Side-chain swaps in a minibinder against an E2 ubiquitin-conjugating enzyme

Target, an E2 ubiquitin-conjugating enzyme from Opisthokonta: MSTSNVENLNPNVIRLVTKELLDLQKNPPEGIRVTLNESDVTDIHAVIEGPEETPYEGGSFEVKLILNRNFPQEPPKGFFLTKIFHPNVAQNGEICVNTLKKDWQPNYGIKHILLTIKCLLIVPNPESALNEEAGKLILEQYENYCSRAKLFTEIHARPSLSK

Starting binder: EEDDDEEEREAWELYRKLMKRRGDNKEYTFEALIFFEEAMKLLKKVKRLRKRRKGPESEKFYKREAKVVLRILRKQLEKEEE

Folding the sequences together gives this model.
């Protein structure tokens, strides 16, 4: 099995992450599902349902986490694989590193980072925008931001709408 | 002002409820604590922006978001009462 997209992680870290992923499948937080790849436990995918009362409501958003060699001292990198209009998500889907690092502690885990990402859908940080257009709209023309984010959700995050 | 303190009072009320129910289920309270901390950060931003009188749309945005987070937290605590 290839480790092509992951640095060489400490075996104890891999073991703890594996245990956490199994527990997350058994006891998922509301609106979050994780997919365990038994052939490569560092291949971490999750689906986060768009939170209620947000323009993402009704959408299903696939997220990929990447553990680097500094994990758990630094949080995972996160990418939205589902296209999304959001101030803190770059065009390539990358989630703002500074946003994920701000409240991270080494004793946290995958559950915490997924909950942080869910919270980011609820409360975008427009002052540190990777998507400047979204950041500008959310502050200056909030209803236009919501309409555009909702349109993106309807187009890209509703699997039943596309073949 | 007193209107701004209303959301803070609600946040602290929910925090006290959360800590009473924590018991042995630390993983359940973990998510709720994240939401509480986020609500408090948002309310601090509101106070800071009001004090500087800069960006009234930003103040309005952060207050709205704090209310959404508190509503989600309240729903989560009500669900556990079942």
């Amino acid at each position: 099995m290839s480790t092509s997209n992951v640095e060489n992680l400490n075996p104890n870290v891999i073991r703890l992450v594996t245990k956490e992923l199994l527990d997350l499948q058994k006891n998922p937080p509301e609106g979050i599902r994780v997919t365990l790849n038994e052939s490569d436990v560092t291949d971490i995918h999750a689906v986060i349902e768009g939170p209620e009362e947000t323009p993402y409501e009704g959408g299903s958003f696939e997220v990929k986490l990447i553990l680097n060699r500094n994990f758990p001292q630094e949080p995972p990198k996160g990418f939205f694989l589902t296209k999304i209009f959001h101030p803190n998500v770059a065009q390539n889907g990358e989630i703002c590193v500074n946003t994920l690092k701000k409240d991270w502690q080494p004793n946290y885990g995958i559950k915490h980072i997924l909950l942080t990402i869910k919270c980011l859908l609820i409360v975008p940080n427009p002052e540190s925008a990777l998507n400047e257009e979204a950041g500008k709209l959310i502050l200056e023309q909030y209803e236009n931001y919501c309409s555009r984010a909702k349109l993106f959700t309807e187009i890209h995050a509703r699997p039943s709408l596309s073949k | 002002e007193e209107d701004d303190d209303e959301e803070e009072r609600e946040a602290w009320e929910l925090y006290r409820k959360l800590m009473k129910r924590r018991g042995d289920n630390k993983e359940y309270t973990f998510e709720a604590l994240i939401f509480f901390e986020e609500a408090m950060k948002l309310l601090k931003k509101v106070k800071r922006l009001r004090k500087r009188r800069k960006g009234p749309e930003s103040e309005k945005f952060y207050k709205r978001e704090a209310k959404v987070v508190l509503r989600i937290l309240r729903k989560q605590l009500e669900k556990e009462e079942e």

All structures and effects on binding are computed predictions, best read as reasonable guesses rather than measurements.

(1) The first step, F30->E in helix 2 of the binder, improved predicted binding. The phenylalanine had rested against target H112 and L115, whereas the glutamate found no stable partner. The binder shifted, bringing its E31 against target P29 and its E38 to target T99, while giving up polar links to target K118, D103 and E127. The gain may have come from this repositioning, though the contacts did not clearly explain it. This variant became the template, the best design so far and the basis for the next swap.

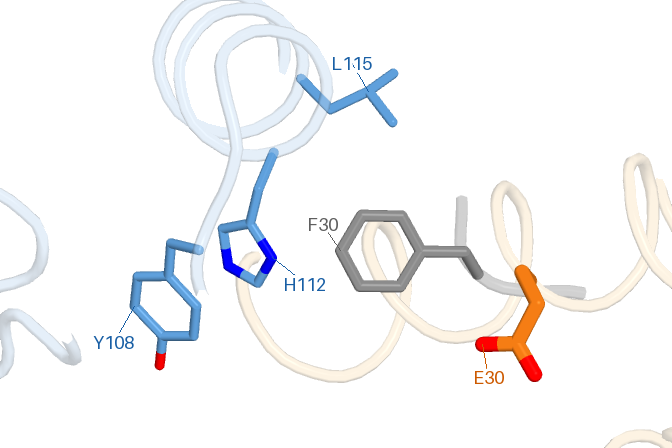
F30->E near target H112 and L115, with the old side chain in gray, the new one in orange and target residues in blue. Only one of the repeated predictions is pictured each time, with dashes for its possible hydrogen bonds; some don't hold up in repeat predictions, and the text doesn't count them.

(2) I34->P, also in helix 2, sharply reduced predicted binding. The isoleucine had covered target H112 and L115, and the variant could not be placed on the target with confidence. Proline lacks the backbone NH needed for helical hydrogen bonding and probably distorted this contact helix. I34 was retained.

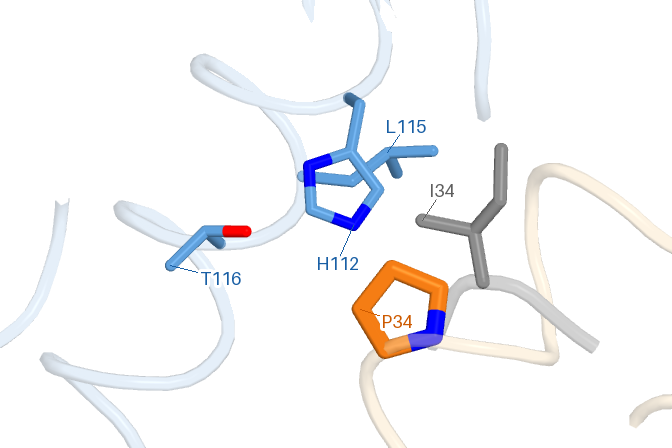
I34->P with target H112, L115 and T116.

(3) With F61->Y in helix 3, predicted binding improved. The ring kept its contacts with target P126, I138 and Y142, reached L139 as well, and formed a hydrogen bond to the backbone of target P124. Tyrosine seemed suited to a nonpolar patch with a backbone partner at its edge. The pose moved again, letting binder E30 hydrogen-bond to target H112 and touch L115, while the contacts with target P29 and T99 disappeared. The swap entered the template.

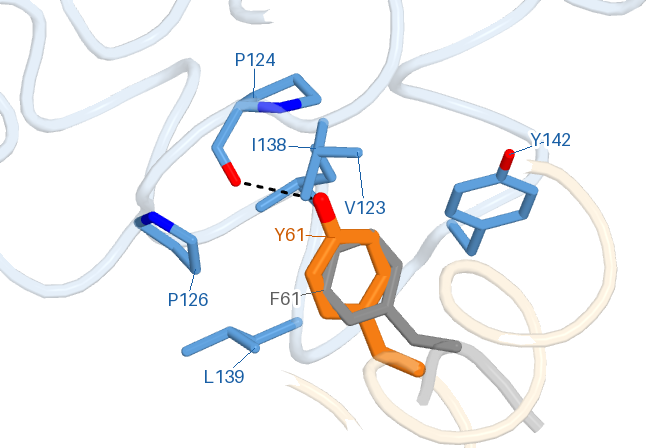
F61->Y among target P124, P126, I138, L139 and Y142.

(4) Predicted binding was reduced by I72->R in helix 3. Like the isoleucine, the arginine lay against target I122, and it added a hydrogen bond to the backbone of target E52. However, binder R71 no longer leaned on target E53, nor binder E27 on target K111. A compact hydrophobic residue probably suited I122 better than a long, charged one, and I72 stayed.

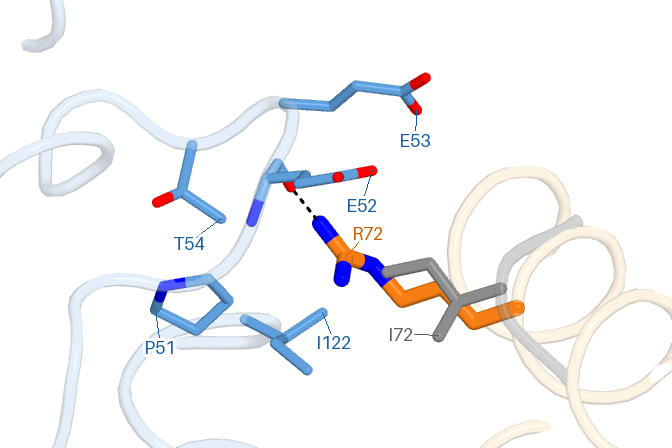
I72->R beside target E52, E53 and I122.

(5) E31->W in helix 2 caused a large reduction in predicted binding. The glutamate had touched target L115 and formed a salt bridge with target K118; with tryptophan, no reliable binding arrangement emerged. Loss of the charge, the bulk of the indole, or both may have been responsible. The swap was discarded.

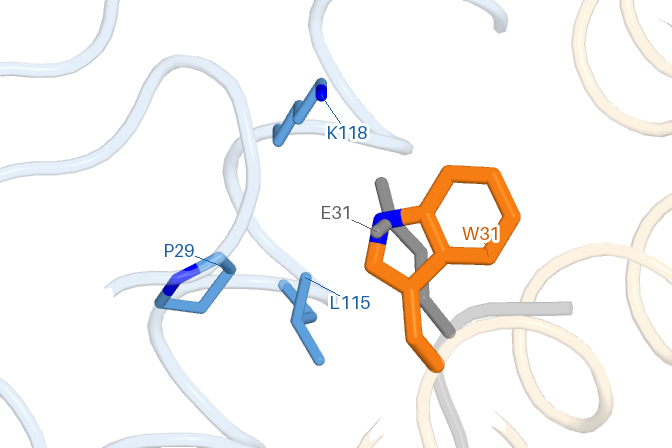
E31->W with target P29, L115 and K118.

(6) The conservative swap L42->I in helix 2 reduced predicted binding. Both side chains touched target V123, but in the variant binder Y61 lost its hydrogen bond to target P124, and binder E27 sat less closely against target K111. Branching nearer the backbone may have altered how the binder sat on this loop, which a new contact between binder E30 and target H112 did not offset. The template kept L42.

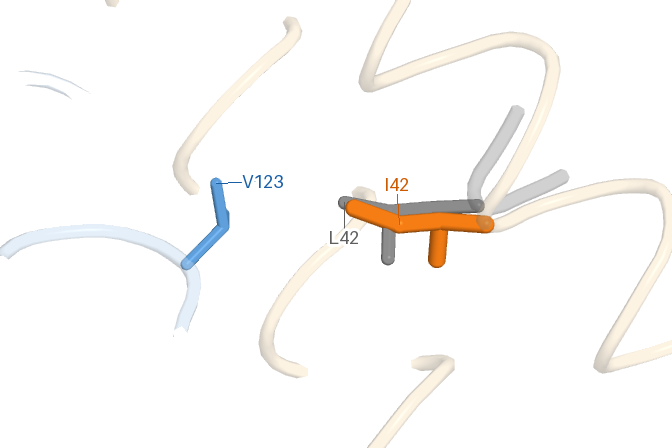
L42->I next to target V123.

(7) E65->K in helix 3 improved predicted binding. The glutamate had only grazed target I122, V123, P124 and Y142. The lysine lay along V123 and donated hydrogen bonds to the I122 backbone and to Y142. Its hydrocarbon stem and terminal amine plausibly matched a site offering both nonpolar surface and oxygen acceptors. Binder Y61 lost touch with target L139, and binder R71 and K75 gave up some contact with target E53, but the swap was carried forward.

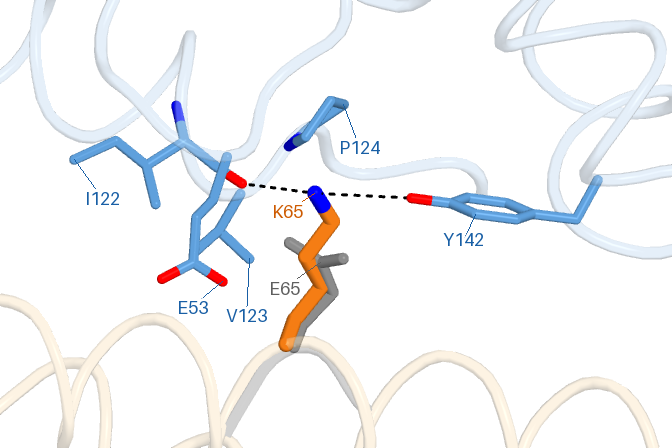
E65->K with target I122, V123, P124 and Y142.

(8) R53->G, in a binder loop, left predicted binding essentially unchanged. Neither residue made lasting contact with the target, so removing the side chain presumably cost the interface little. The template was not altered.

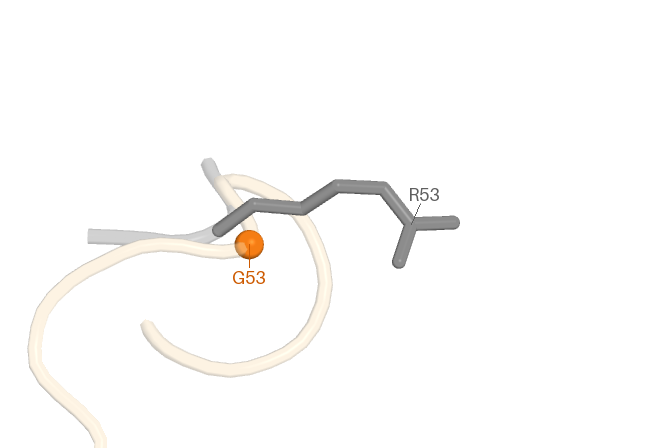
R53->G, with no target residue near enough to be drawn.

(9) Together, E38->P in helix 2 and Y61->V and R64->H in helix 3 greatly reduced predicted binding. The proline still touched target C119 and V123. The valine reached only target Y142, losing the tyrosine's contacts with P124, P126 and I138, and the histidine left Y142 to hydrogen-bond with target E53. As the binder shifted, its E31 traded target K118 for K111 and its F35 left target I122. A distorted helix and the missing ring were both plausible causes, which this step could not separate. None of the swaps was kept.

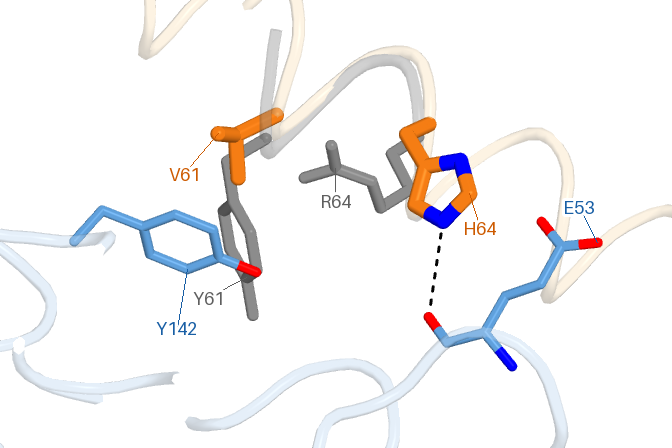
Y61->V and R64->H near target E53 and Y142, with the old binder laid onto the new pose.

(10) Predicted binding was about the same after E27->H, in the binder loop before helix 2. The glutamate had formed a salt bridge with target K111, while the histidine had no consistent partner, and binder E30 moved against target H112. The salt bridge appeared dispensable, as solvent-exposed ion pairs often are. E27 remained in the template.

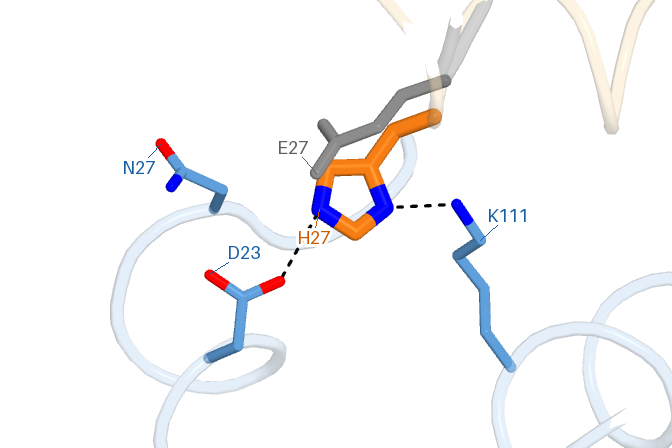
E27->H with target D23, N27 and K111.

(11) Combining E30->S and L42->W in helix 2 with V68->K in helix 3 reduced predicted binding severely. The original residues had touched target L115, V123 and E53, respectively, and the variant had no dependable pose. Tryptophan may have crowded V123, and lysine may have fitted poorly despite the acidic loop nearby, but no single swap could be blamed. All were dropped.

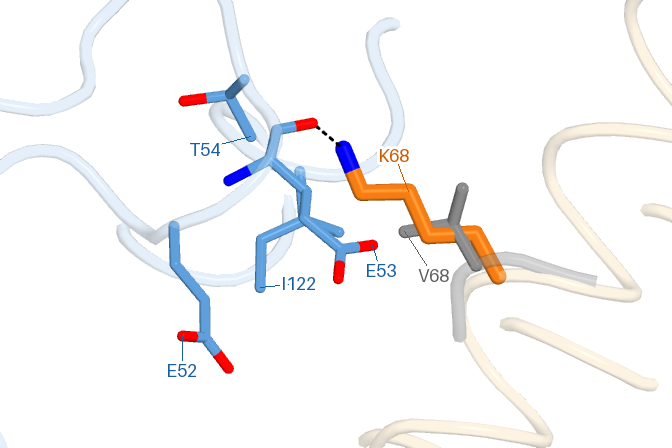
V68->K near target E52, E53, T54 and I122.

(12) E38->K in helix 2 made no appreciable difference to predicted binding. Lysine lay across target C119 and V123 just as glutamate had. This tolerance of a charge reversal suggested that the contact relied on the hydrocarbon part of the side chain. The template stayed as it was.

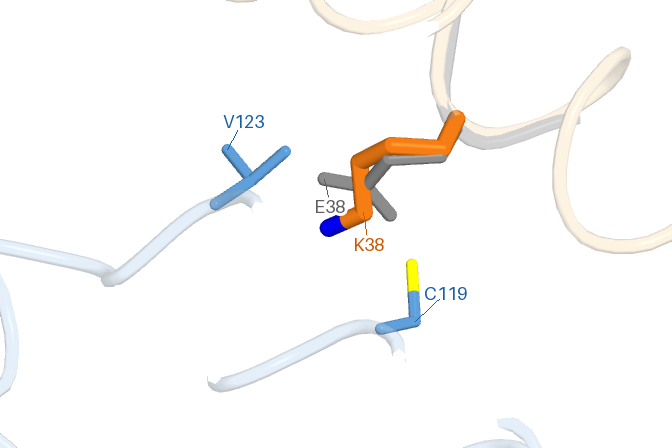
E38->K against target C119 and V123.

(13) R64->M in helix 3 left predicted binding unchanged. Methionine took over the arginine's contact with the ring of target Y142, implying that a positive charge was unnecessary there. The swap was not adopted.

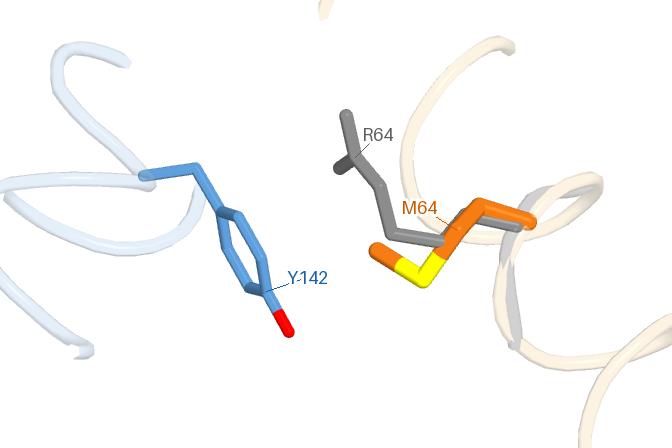
R64->M beside target Y142.

(14) With R64->V, predicted binding was again about level with the template. The shorter valine no longer reached target Y142. Binder K65 also lost its hydrogen bond to that tyrosine and binder Y62 left target P126, while binder E30 gained contact with target H112. Taken with step 13, this suggested that the side chain at position 64 contributed little. R64 was retained.

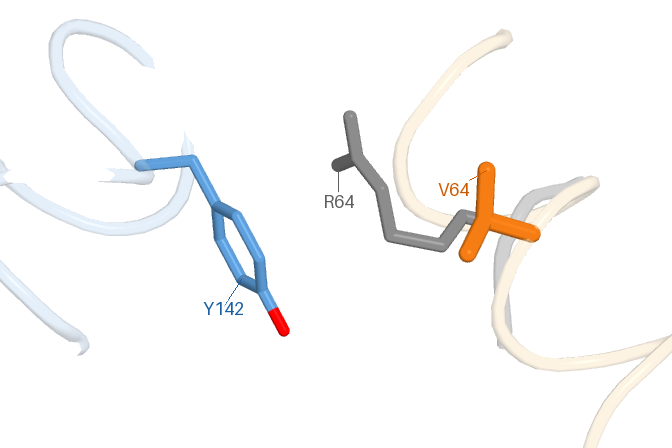
R64->V near target Y142.

(15) E38->P, now on its own, strongly reduced predicted binding. The proline kept the contact with target C119 but not V123; binder I34 also left C119, and binder K65 lost its hydrogen bond to target Y142. Since lysine had been tolerated here, disruption of helix 2 was a likelier cause than loss of the negative charge. This swap alone could have accounted for much of the loss in step 9, and it was rejected.

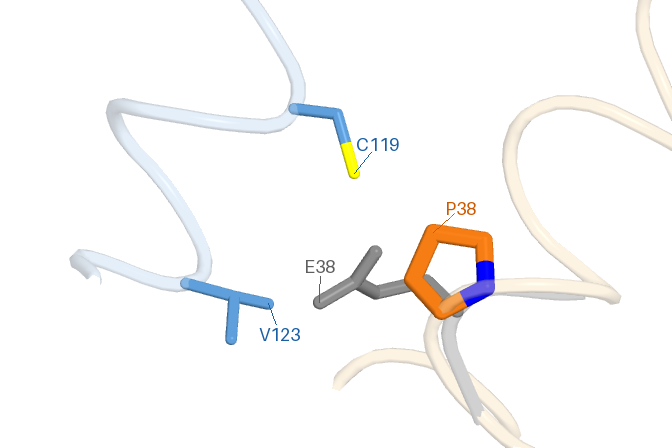
E38->P with target C119 and V123.

(16) Predicted binding was much reduced when L42->K in helix 2 was combined with R71->P and K75->E in helix 3. The leucine had touched target V123, and R71 and K75 had formed salt bridges with target E53 and E52, respectively. The variant could not be positioned with confidence. It put a charge at a nonpolar contact, a proline in a helix and an acid opposite an acidic loop, any of which could have been harmful. The template was kept.

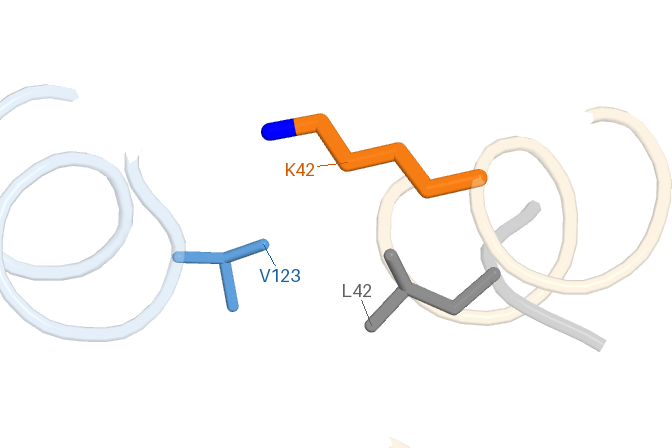
L42->K next to target V123, with the variant laid onto the earlier design's pose.

(17) I34->M and E38->L in helix 2, together with S58->L in helix 3, improved predicted binding. The methionine kept the contacts with target H112 and L115 and exchanged C119 for T116. L38 offered target C119 and V123 a fully nonpolar side chain, and L58 lay against target E127 and L139, where the serine had only brushed L139. Binder E31 switched its salt bridge from target K118 to K111 and touched P29, while binder K65 lost its hydrogen bond to target Y142. Better hydrophobic coverage probably explained the gain, although no swap could be credited individually. All three joined the template.

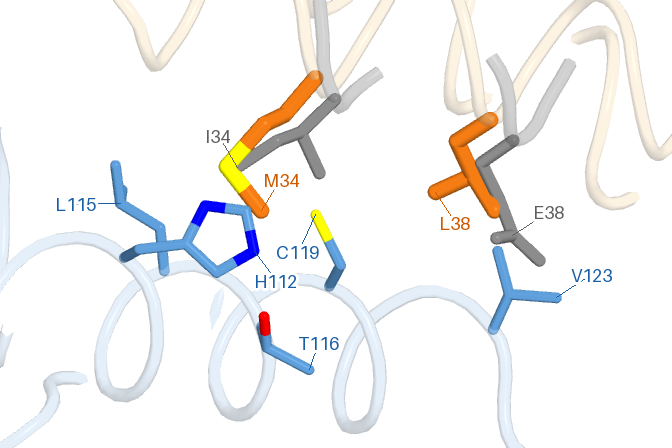
I34->M and E38->L with target H112, L115, T116, C119 and V123.

(18) After K79->R in helix 3, predicted binding was effectively unchanged. The lysine had formed a salt bridge with target E30, which the arginine merely touched. The binder's own E30 lost some contact with target H112, and its E31 lost the salt bridge to target K111. These peripheral interactions seemed to matter little, and K79 stayed.

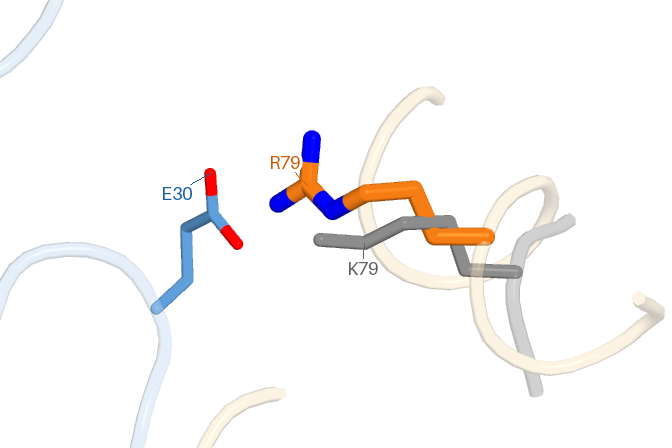
K79->R beside target E30.

The best design was the template from step 17, carrying F30->E, I34->M, E38->L, S58->L, F61->Y and E65->K. Its predicted binding was greatly improved over the start, and its interface was modelled with confidence.

Final binder: EEDDDEEEREAWELYRKLMKRRGDNKEYTEEALMFFELAMKLLKKVKRLRKRRKGPELEKYYKRKAKVVLRILRKQLEKEEE

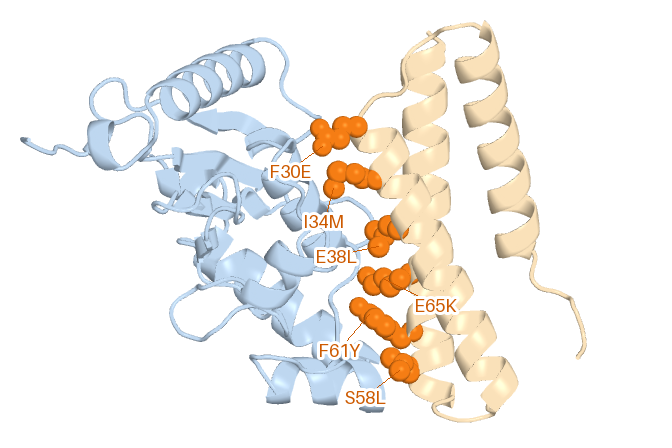
The final complex, with the target in pale blue, the binder in pale orange and side chains that differ from the start as orange spheres.

Overall, the predictions favored two intact binder helices covering the target's surface from H112 to V123 and the adjoining patch around P126, I138, L139 and Y142. In helix 2, the best design set hydrophobic M34, F35, L38 and L42 against target L115, T116, C119 and V123, with glutamates at 30 and 31 facing target H112 and K111. In helix 3, the predictions favored tyrosine at 61 and lysine at 65, each pairing nonpolar contact with a hydrogen bond to the target backbone, and isoleucine at 72 against target I122. Leucine at 58 was favored only as part of a combination. Basic residues at 71 and 75 complemented target E53 and E52, though neither was tested alone. Binder positions 27, 53, 64 and 79 tolerated the single swaps tried. The predictions argued most strongly against proline within the contact helices and tryptophan at 31, and also against isoleucine at 42 and arginine at 72.